Biochemist: What surface does this nanobody cover on its target, a glutaredoxin family protein from Leuconostoc?

The target sequence is MRMTQKLAVIYHVTGCLKCRITARILMNCGVQVETVNIENHPETLQKLKQMGYRSFPVIKMNDGTIWHGLSLKHLLTFFTDRYQTNKSKEK

The starting nanobody is EVQLVESGGGLVQPGGSLTLSCAASGFTSSIDSYAWYRQAPGKKRELVAYIQDDGKTLYMKSVKGRFTISRDNAKNSVYLQMNSLRAEDTAVYYCAADTSGDNNAYWGQGTLVTVSS

Co-folded model of the target and the binder:
Amino acid sequence: MRMTQKLAVIYHVTGCLKCRITARILMNCGVQVETVNIENHPETLQKLKQMGYRSFPVIKMNDGTIWHGLSLKHLLTFFTDRYQTNKSKEK
Amino acid sequence: EVQLVESGGGLVQPGGSLTLSCAASGFTSSIDSYAWYRQAPGKKRELVAYIQDDGKTLYMKSVKGRFTISRDNAKNSVYLQMNSLRAEDTAVYYCAADTSGDNNAYWGQGTLVTVSS
Repeated sequence: MRMTQKLAVIYHVTGCLKCRITARILMNCGVQVETVNIENHPETLQKLKQMGYRSFPVIKMNDGTIWHGLSLKHLLTFFTDRYQTNKSKEK
Repeated sequence: EVQLVESGGGLVQPGGSLTLSCAASGFTSSIDSYAWYRQAPGKKRELVAYIQDDGKTLYMKSVKGRFTISRDNAKNSVYLQMNSLRAEDTAVYYCAADTSGDNNAYWGQGTLVTVSS
């Protein structure tokens, strides 16, 4: 079977603005998004901490890519015609 | 407690401009980032613009070049300059903020922007 759909698992907490922004951008880019509120999954939280991820969101793609936080660098690879960044470091 | 108070909404003709302001008060932690969302009648709330503490921004493509988000850290305020307004920009606009070391986003009450002839 050929993989034709990108899938993201977003680990988050309640009220996380950066988590909501990340999820919306990925969904708008055609990524299938599954959200996991880690407040209901303490074992998952412990595993993320062991991997060195200590802030939210933590995003795990089905291609193995993982990052944390609202990372405009990572999101650039998925941007659609709905959202654009302003790159303050461009020369 | 942290409060976000929005102002600047109103009735404006197409092609006109408005500046939305959002003043944060009562906070005990640094504000990491702000966002403006909007919700038109019968539609889902959508992100319009976002700004981080390092000045990086994100815009909805339909507003890029027309809207500018900015922040004044000394005043604990975020702004949305809206130029070249169109009927489709009609919505209630909400300010949101996220604080350092806190997993809670804070939301304003909303301010209505109506773009009509």

Structural biologist: It covers the target helix bearing L17, K18 and I21, the loop before it, a hydrophobic patch at L70 and L72, and the strand from Y83 to N86. Numbering is sequential along each chain, without an antibody scheme. All structures and binding effects here are computed predictions, not experimental findings.

Biochemist: The first variant has D to Y at position 32 and S to W at position 33, in CDR1. What happens?

Structural biologist: Binder D32 forms a salt bridge with target K18, while S33 grazes target L17 and K18. The pair is predicted to be very harmful. No reliable pose emerges; perhaps two aromatic rings cannot fit here.

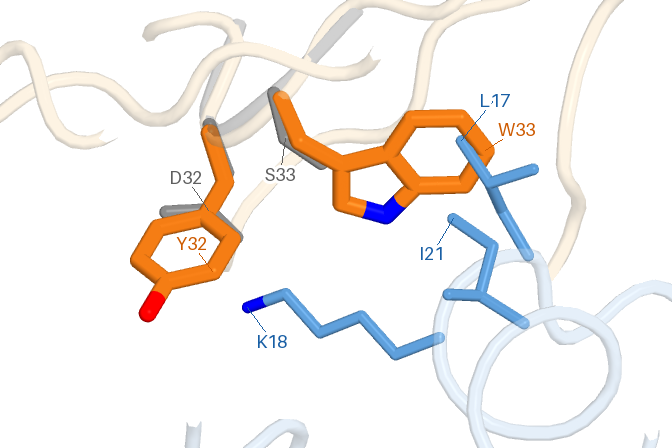
D to Y at position 32 and S to W at position 33, overlaid on the earlier pose, with old side chains gray, new ones orange and target L17, K18 and I21 blue. Here and below, any dashes link polar atoms that lie close in one sampled model; the text follows the consensus of the predictions, so the two can differ.

Biochemist: And N to R at position 104, in CDR3?

Structural biologist: The asparagine lightly touches target T14 and G15. This variant is far superior by the score and becomes the reference, the design that subsequent variants build on and are compared with. The arginine only brushes target G15, but binder N103 gains a backbone hydrogen bond with target L17, and binder Y37 meets target R20. Two hydrogen bonds to the target strand disappear. The benefit may be indirect, through how CDR3 sits.

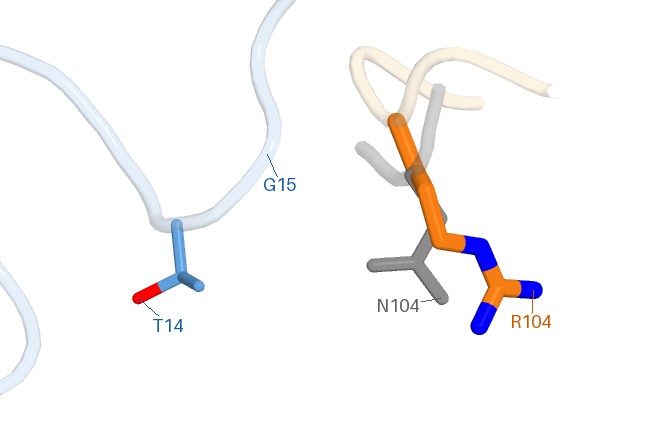
N to R at position 104, beside target T14 and G15.

Biochemist: What about K to S at position 56 with T to A at position 57, in CDR2?

Structural biologist: Both original residues skim target L72. The pair is predicted to be harmless, without a gain. The serine hydrogen-bonds to target K87 and the alanine's backbone to target N86, so extra bonds need not mean improvement.

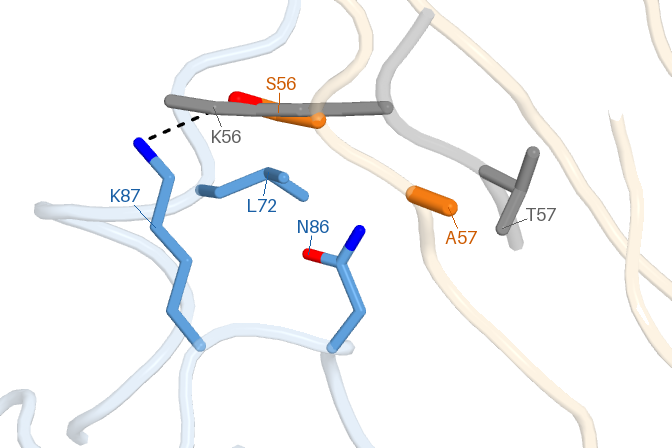
K to S at position 56 and T to A at position 57, with target L72, N86 and K87.

Biochemist: And T to L at position 57 with N to V at position 103?

Structural biologist: The threonine grazes target L72; the asparagine contacts target V13, C16, L17 and F56. Together the substitutions are computed to be favorable, and both join R104 in the reference. The leucine rests against target N86, while the valine keeps target C16 and the backbone bond to L17. Nonpolar packing may help, but neither substitution can be credited alone.

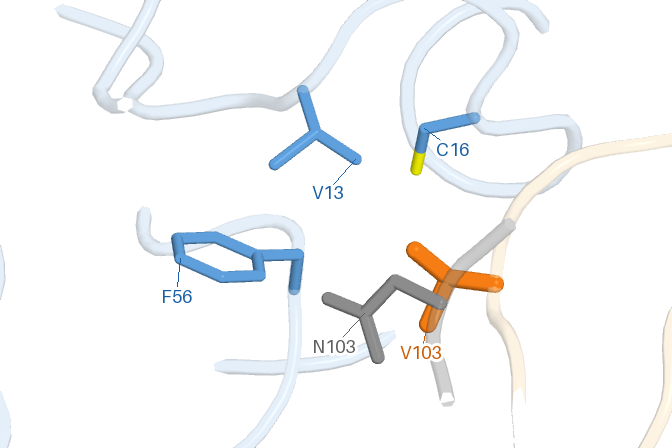
N to V at position 103, with target V13, C16 and F56.

Biochemist: What of Q to S at position 52 with V to N at position 103?

Structural biologist: The glutamine scarcely reaches target K18 and L70, and the valine lies against target C16. The score is essentially level. The serine has no steady contact, while the asparagine regains target V13 and F56. The backbone bond to target L17 persists and may matter more than the side chain.

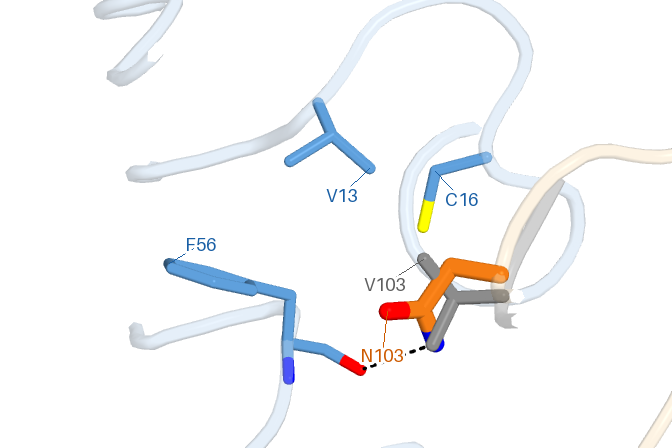
V to N at position 103, with target V13, C16 and F56.

Biochemist: How about Y to N at position 50 and Y to R at position 59?

Structural biologist: Binder Y50 lies against target I21 and L70, and Y59 pairs backbones with target Q84. This variant is predicted to bind worse. The arginine preserves that pairing, but the asparagine keeps only target I21, and binder S33 loses its hydrogen bond to target K18. Removing the ring from that hydrophobic surface is a plausible cause.

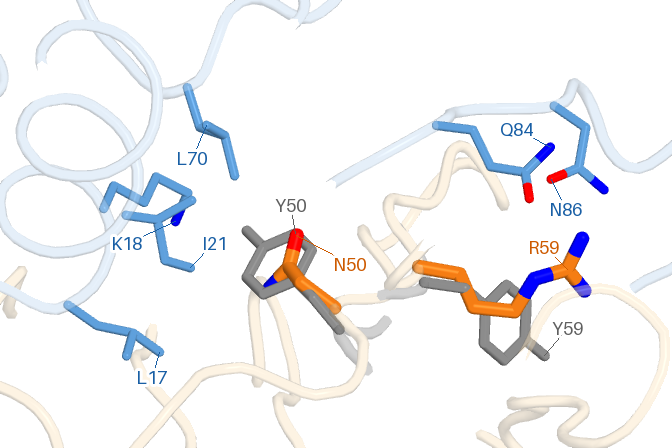
Y to N at position 50 and Y to R at position 59, with target I21, L70 and Q84.

Biochemist: And S to D at position 33 alone?

Structural biologist: The serine hydrogen-bonds to target K18. Aspartate is predicted to destabilize the complex. It makes a salt bridge with that lysine, but binder E46 and L47 lose hold of target R82 and Y83. Another charge beside binder D32 may cost more than the bridge returns.

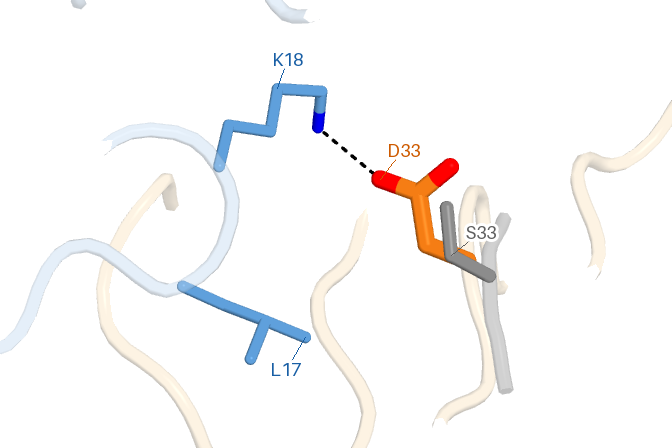
S to D at position 33, beside target L17 and K18.

Biochemist: What about K to S at position 56 with L to A at position 57?

Structural biologist: In this reference the lysine leans on target L72 and the leucine on target N86. The computed effect is neutral. New hydrogen bonds to target K87 and N86 may simply offset contacts lost elsewhere.

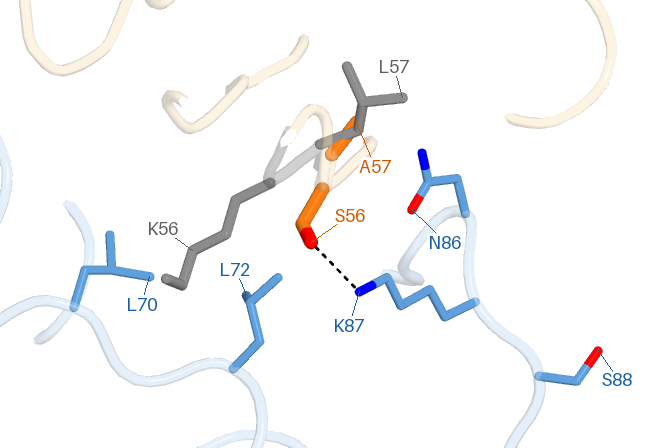
K to S at position 56 and L to A at position 57, with target L72, N86 and K87.

Biochemist: And reversing the charge, K to D at position 56?

Structural biologist: The lysine contacts target L72, and the reversal is predicted to be harmless. Aspartate retains that contact and adds a salt bridge with target K87, which brings no gain, possibly because water competes for both charges.

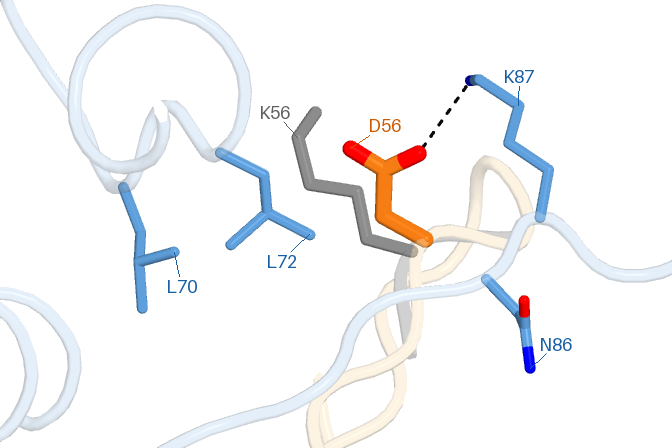
K to D at position 56, near target L72 and K87.

Biochemist: What comes of Y to I at position 50 with L to D at position 58?

Structural biologist: The tyrosine covers target I21 and L70; the leucine sits against target L72, F79 and T85. The combination is computed to be highly unfavorable, and no dependable pose results. A carboxylate among hydrophobic residues is probably costly, though losing the ring may contribute.

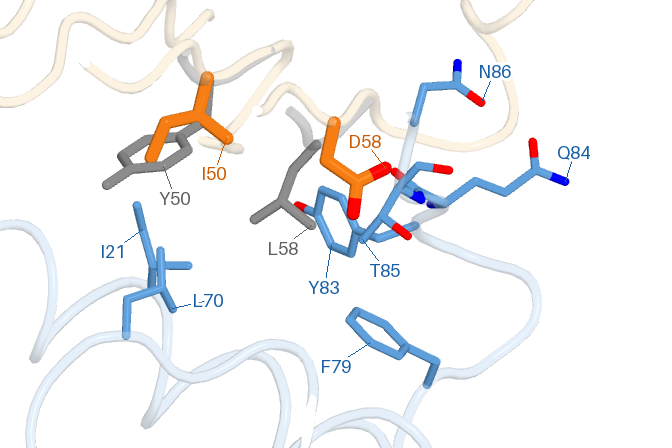
Y to I at position 50 and L to D at position 58, overlaid on the earlier pose near target I21, L70 and F79.

Biochemist: And V to M at position 103?

Structural biologist: The valine touches target C16 and bonds to the backbone of L17. Methionine is neither superior nor inferior by the score. It reaches target V13, S55 and F56, suggesting room for different shapes.

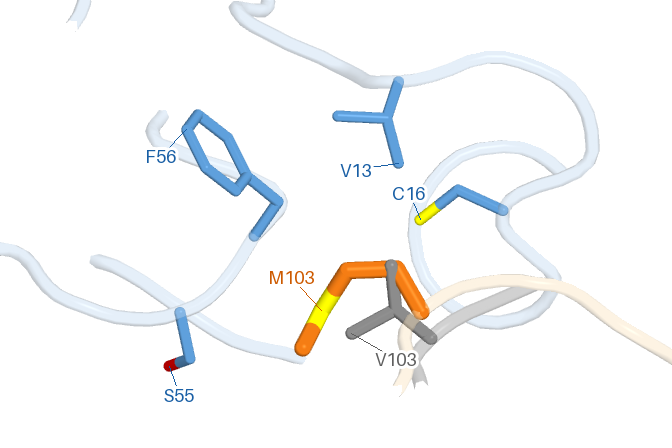
V to M at position 103, with target V13, C16, S55 and F56.

Biochemist: How about S to Y at position 33 with L to I at position 58?

Structural biologist: The serine bonds to target K18, and the leucine contacts target L72, F79 and T85. This variant is predicted to bind far worse and cannot be placed with confidence. Either the tyrosine's bulk or isoleucine's branching near the backbone could be responsible.

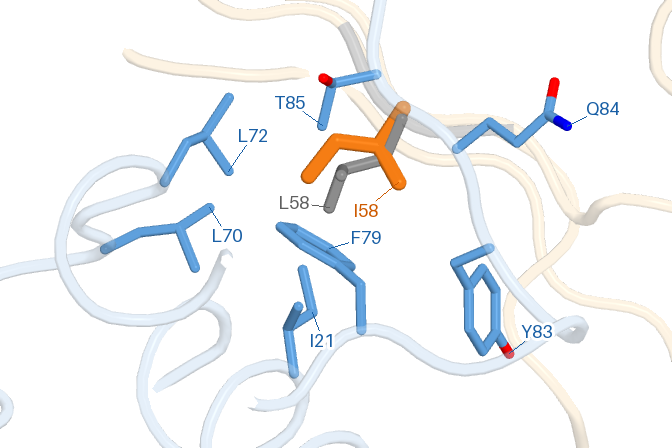
L to I at position 58, overlaid on the earlier pose near target L72, F79 and T85.

Biochemist: And G to N at position 55?

Structural biologist: The glycine just brushes target N86 and S88. Predicted binding hardly changes. The asparagine only grazes target E90, so this position appears peripheral.

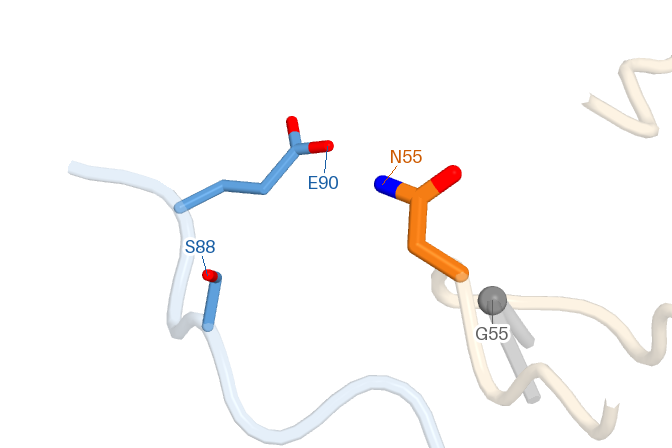
G to N at position 55, near target S88 and E90.

Biochemist: What does L to A at position 57 do alone?

Structural biologist: The leucine rests on target N86. Shortening it is predicted to be harmless. Alanine still touches that residue and adds backbone hydrogen bonding, perhaps balancing the binder's lost contacts with target R82 and Y83.

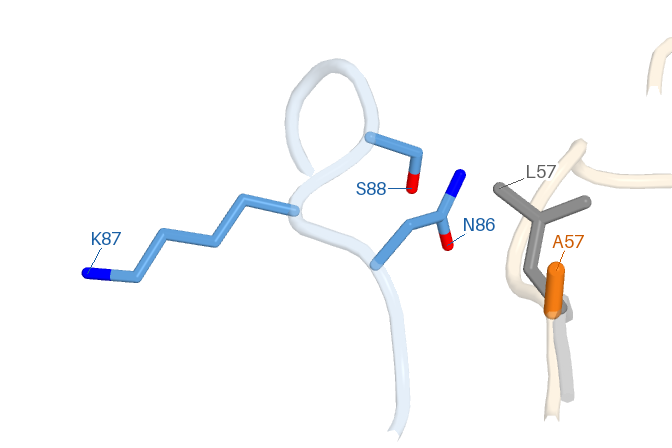
L to A at position 57, with target N86, K87 and S88.

Biochemist: And K to F at position 56 with V to N at position 103?

Structural biologist: The lysine meets target L72 and the valine target C16 and L17. This variant is inferior by the score. The new ring contacts target L70, L72, F79 and T85, while binder L58 loses target L72, so the two may compete. The asparagine reaches target F56 but lacks the backbone bond to target L17. Since it is tolerated in an earlier pairing, suspicion leans toward the ring.

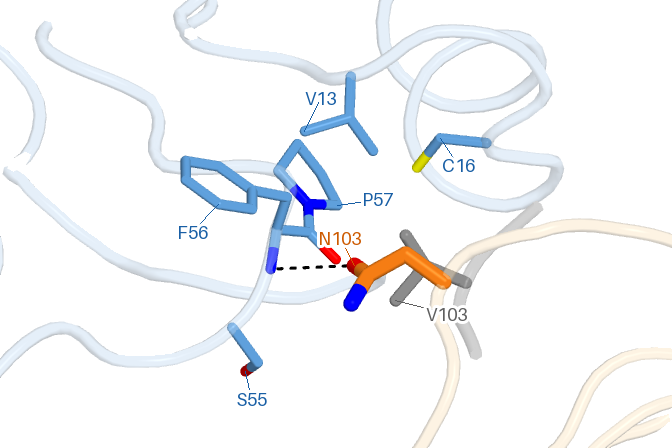
V to N at position 103, near target V13, C16 and F56.

Biochemist: What about D to E at position 32 with Y to Q at position 59?

Structural biologist: The aspartate pairs with target K18 and the tyrosine's backbone with target Q84. The variant is computed to be neutral. Both interactions survive, which probably explains the tolerance, and the glutamine's extra hydrogen bond to target Q84 brings no evident gain.

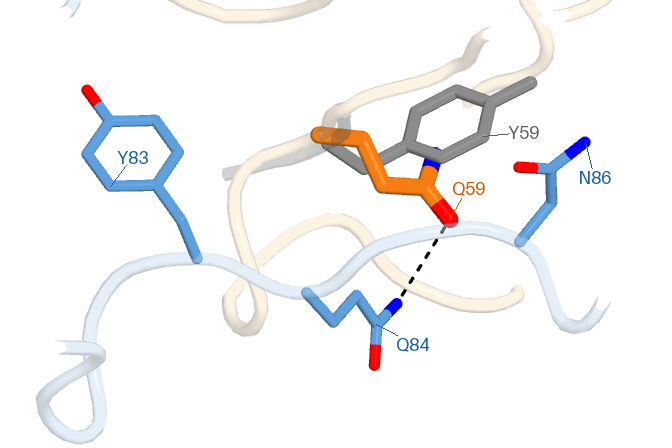
Y to Q at position 59, with target Y83, Q84 and N86.

Biochemist: And L to S at position 58?

Structural biologist: The leucine lies against target L72, F79 and T85. Serine is predicted to destabilize the complex greatly. It hardly reaches target L72, the pose shifts, and bonds to target K18, R82 and Y83 disappear. This single substitution suggests that the leucine anchors the wider interface.

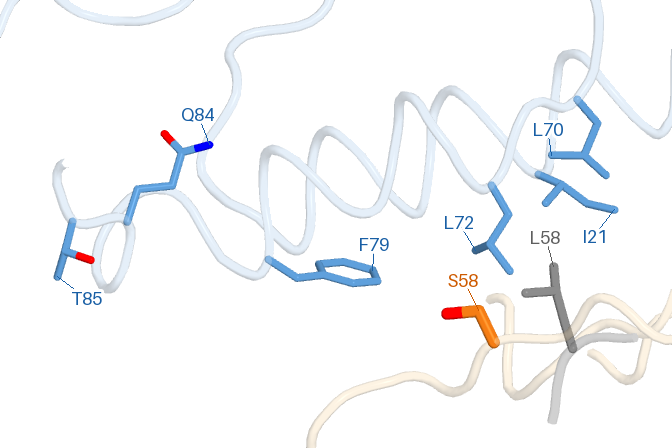
L to S at position 58, with target L72, F79 and T85.

Biochemist: What of S to D at position 33 with L to A at position 57?

Structural biologist: The serine bonds to target K18, and the leucine touches target N86. The pair is predicted to be harmful. A salt bridge to target K18 and backbone bonds to N86 form, while bonds to target R82 and Y83 are lost. The single substitutions point to aspartate as the cause.

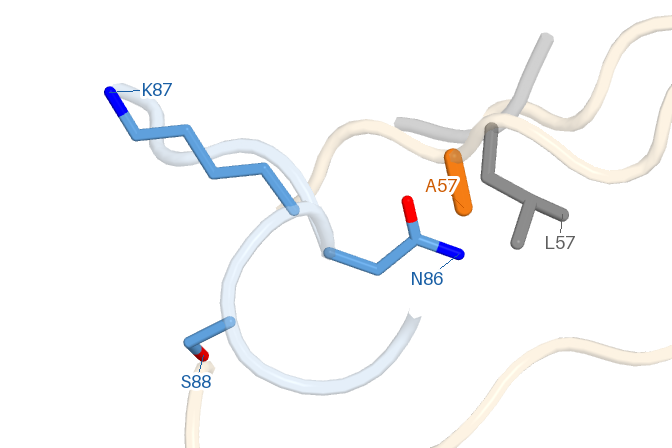
L to A at position 57, near target N86, K87 and S88.

Biochemist: Which design is best overall?

Structural biologist: The reference with T to L at position 57, N to V at position 103 and N to R at position 104. It is predicted to bind far better than the start, with a moderately confident interface in which binder R104 forms a salt bridge with target E39.

Its sequence is EVQLVESGGGLVQPGGSLTLSCAASGFTSSIDSYAWYRQAPGKKRELVAYIQDDGKLLYMKSVKGRFTISRDNAKNSVYLQMNSLRAEDTAVYYCAADTSGDVRAYWGQGTLVTVSS

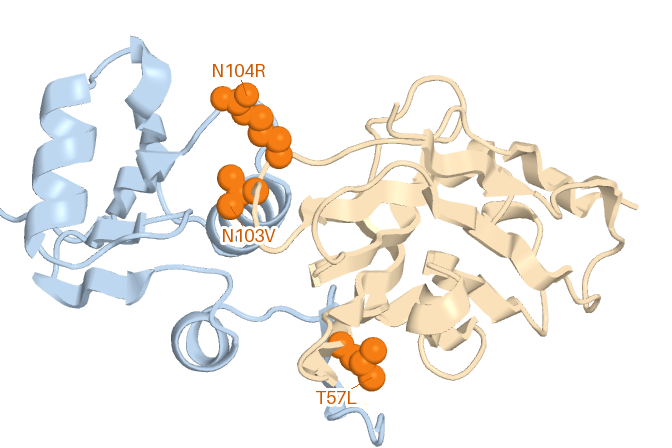
The final complex, target pale blue and binder pale orange, with side chains that differ from the start as orange spheres.

Biochemist: So what does this target want from a binder?

Structural biologist: The predictions favor leucine at binder position 58 and tyrosine at 50, covering the hydrophobic surface of target I21, L70, L72 and F79. Facing target K18, they favor an acidic residue at 32 and a small, neutral serine at 33. Arginine at 104 gives the clearest gain. Binder positions 57, 59 and 103, which can bond through their backbones, accept several side chains, although L57 and V103 help as a pair.

The predictions argue against a small polar residue at 58 or aspartate at 33 and, less certainly because the evidence comes from paired substitutions, against aromatic bulk at 32, 33 or 56. Extra polar bonds to target N86 and K87 bring no predicted benefit.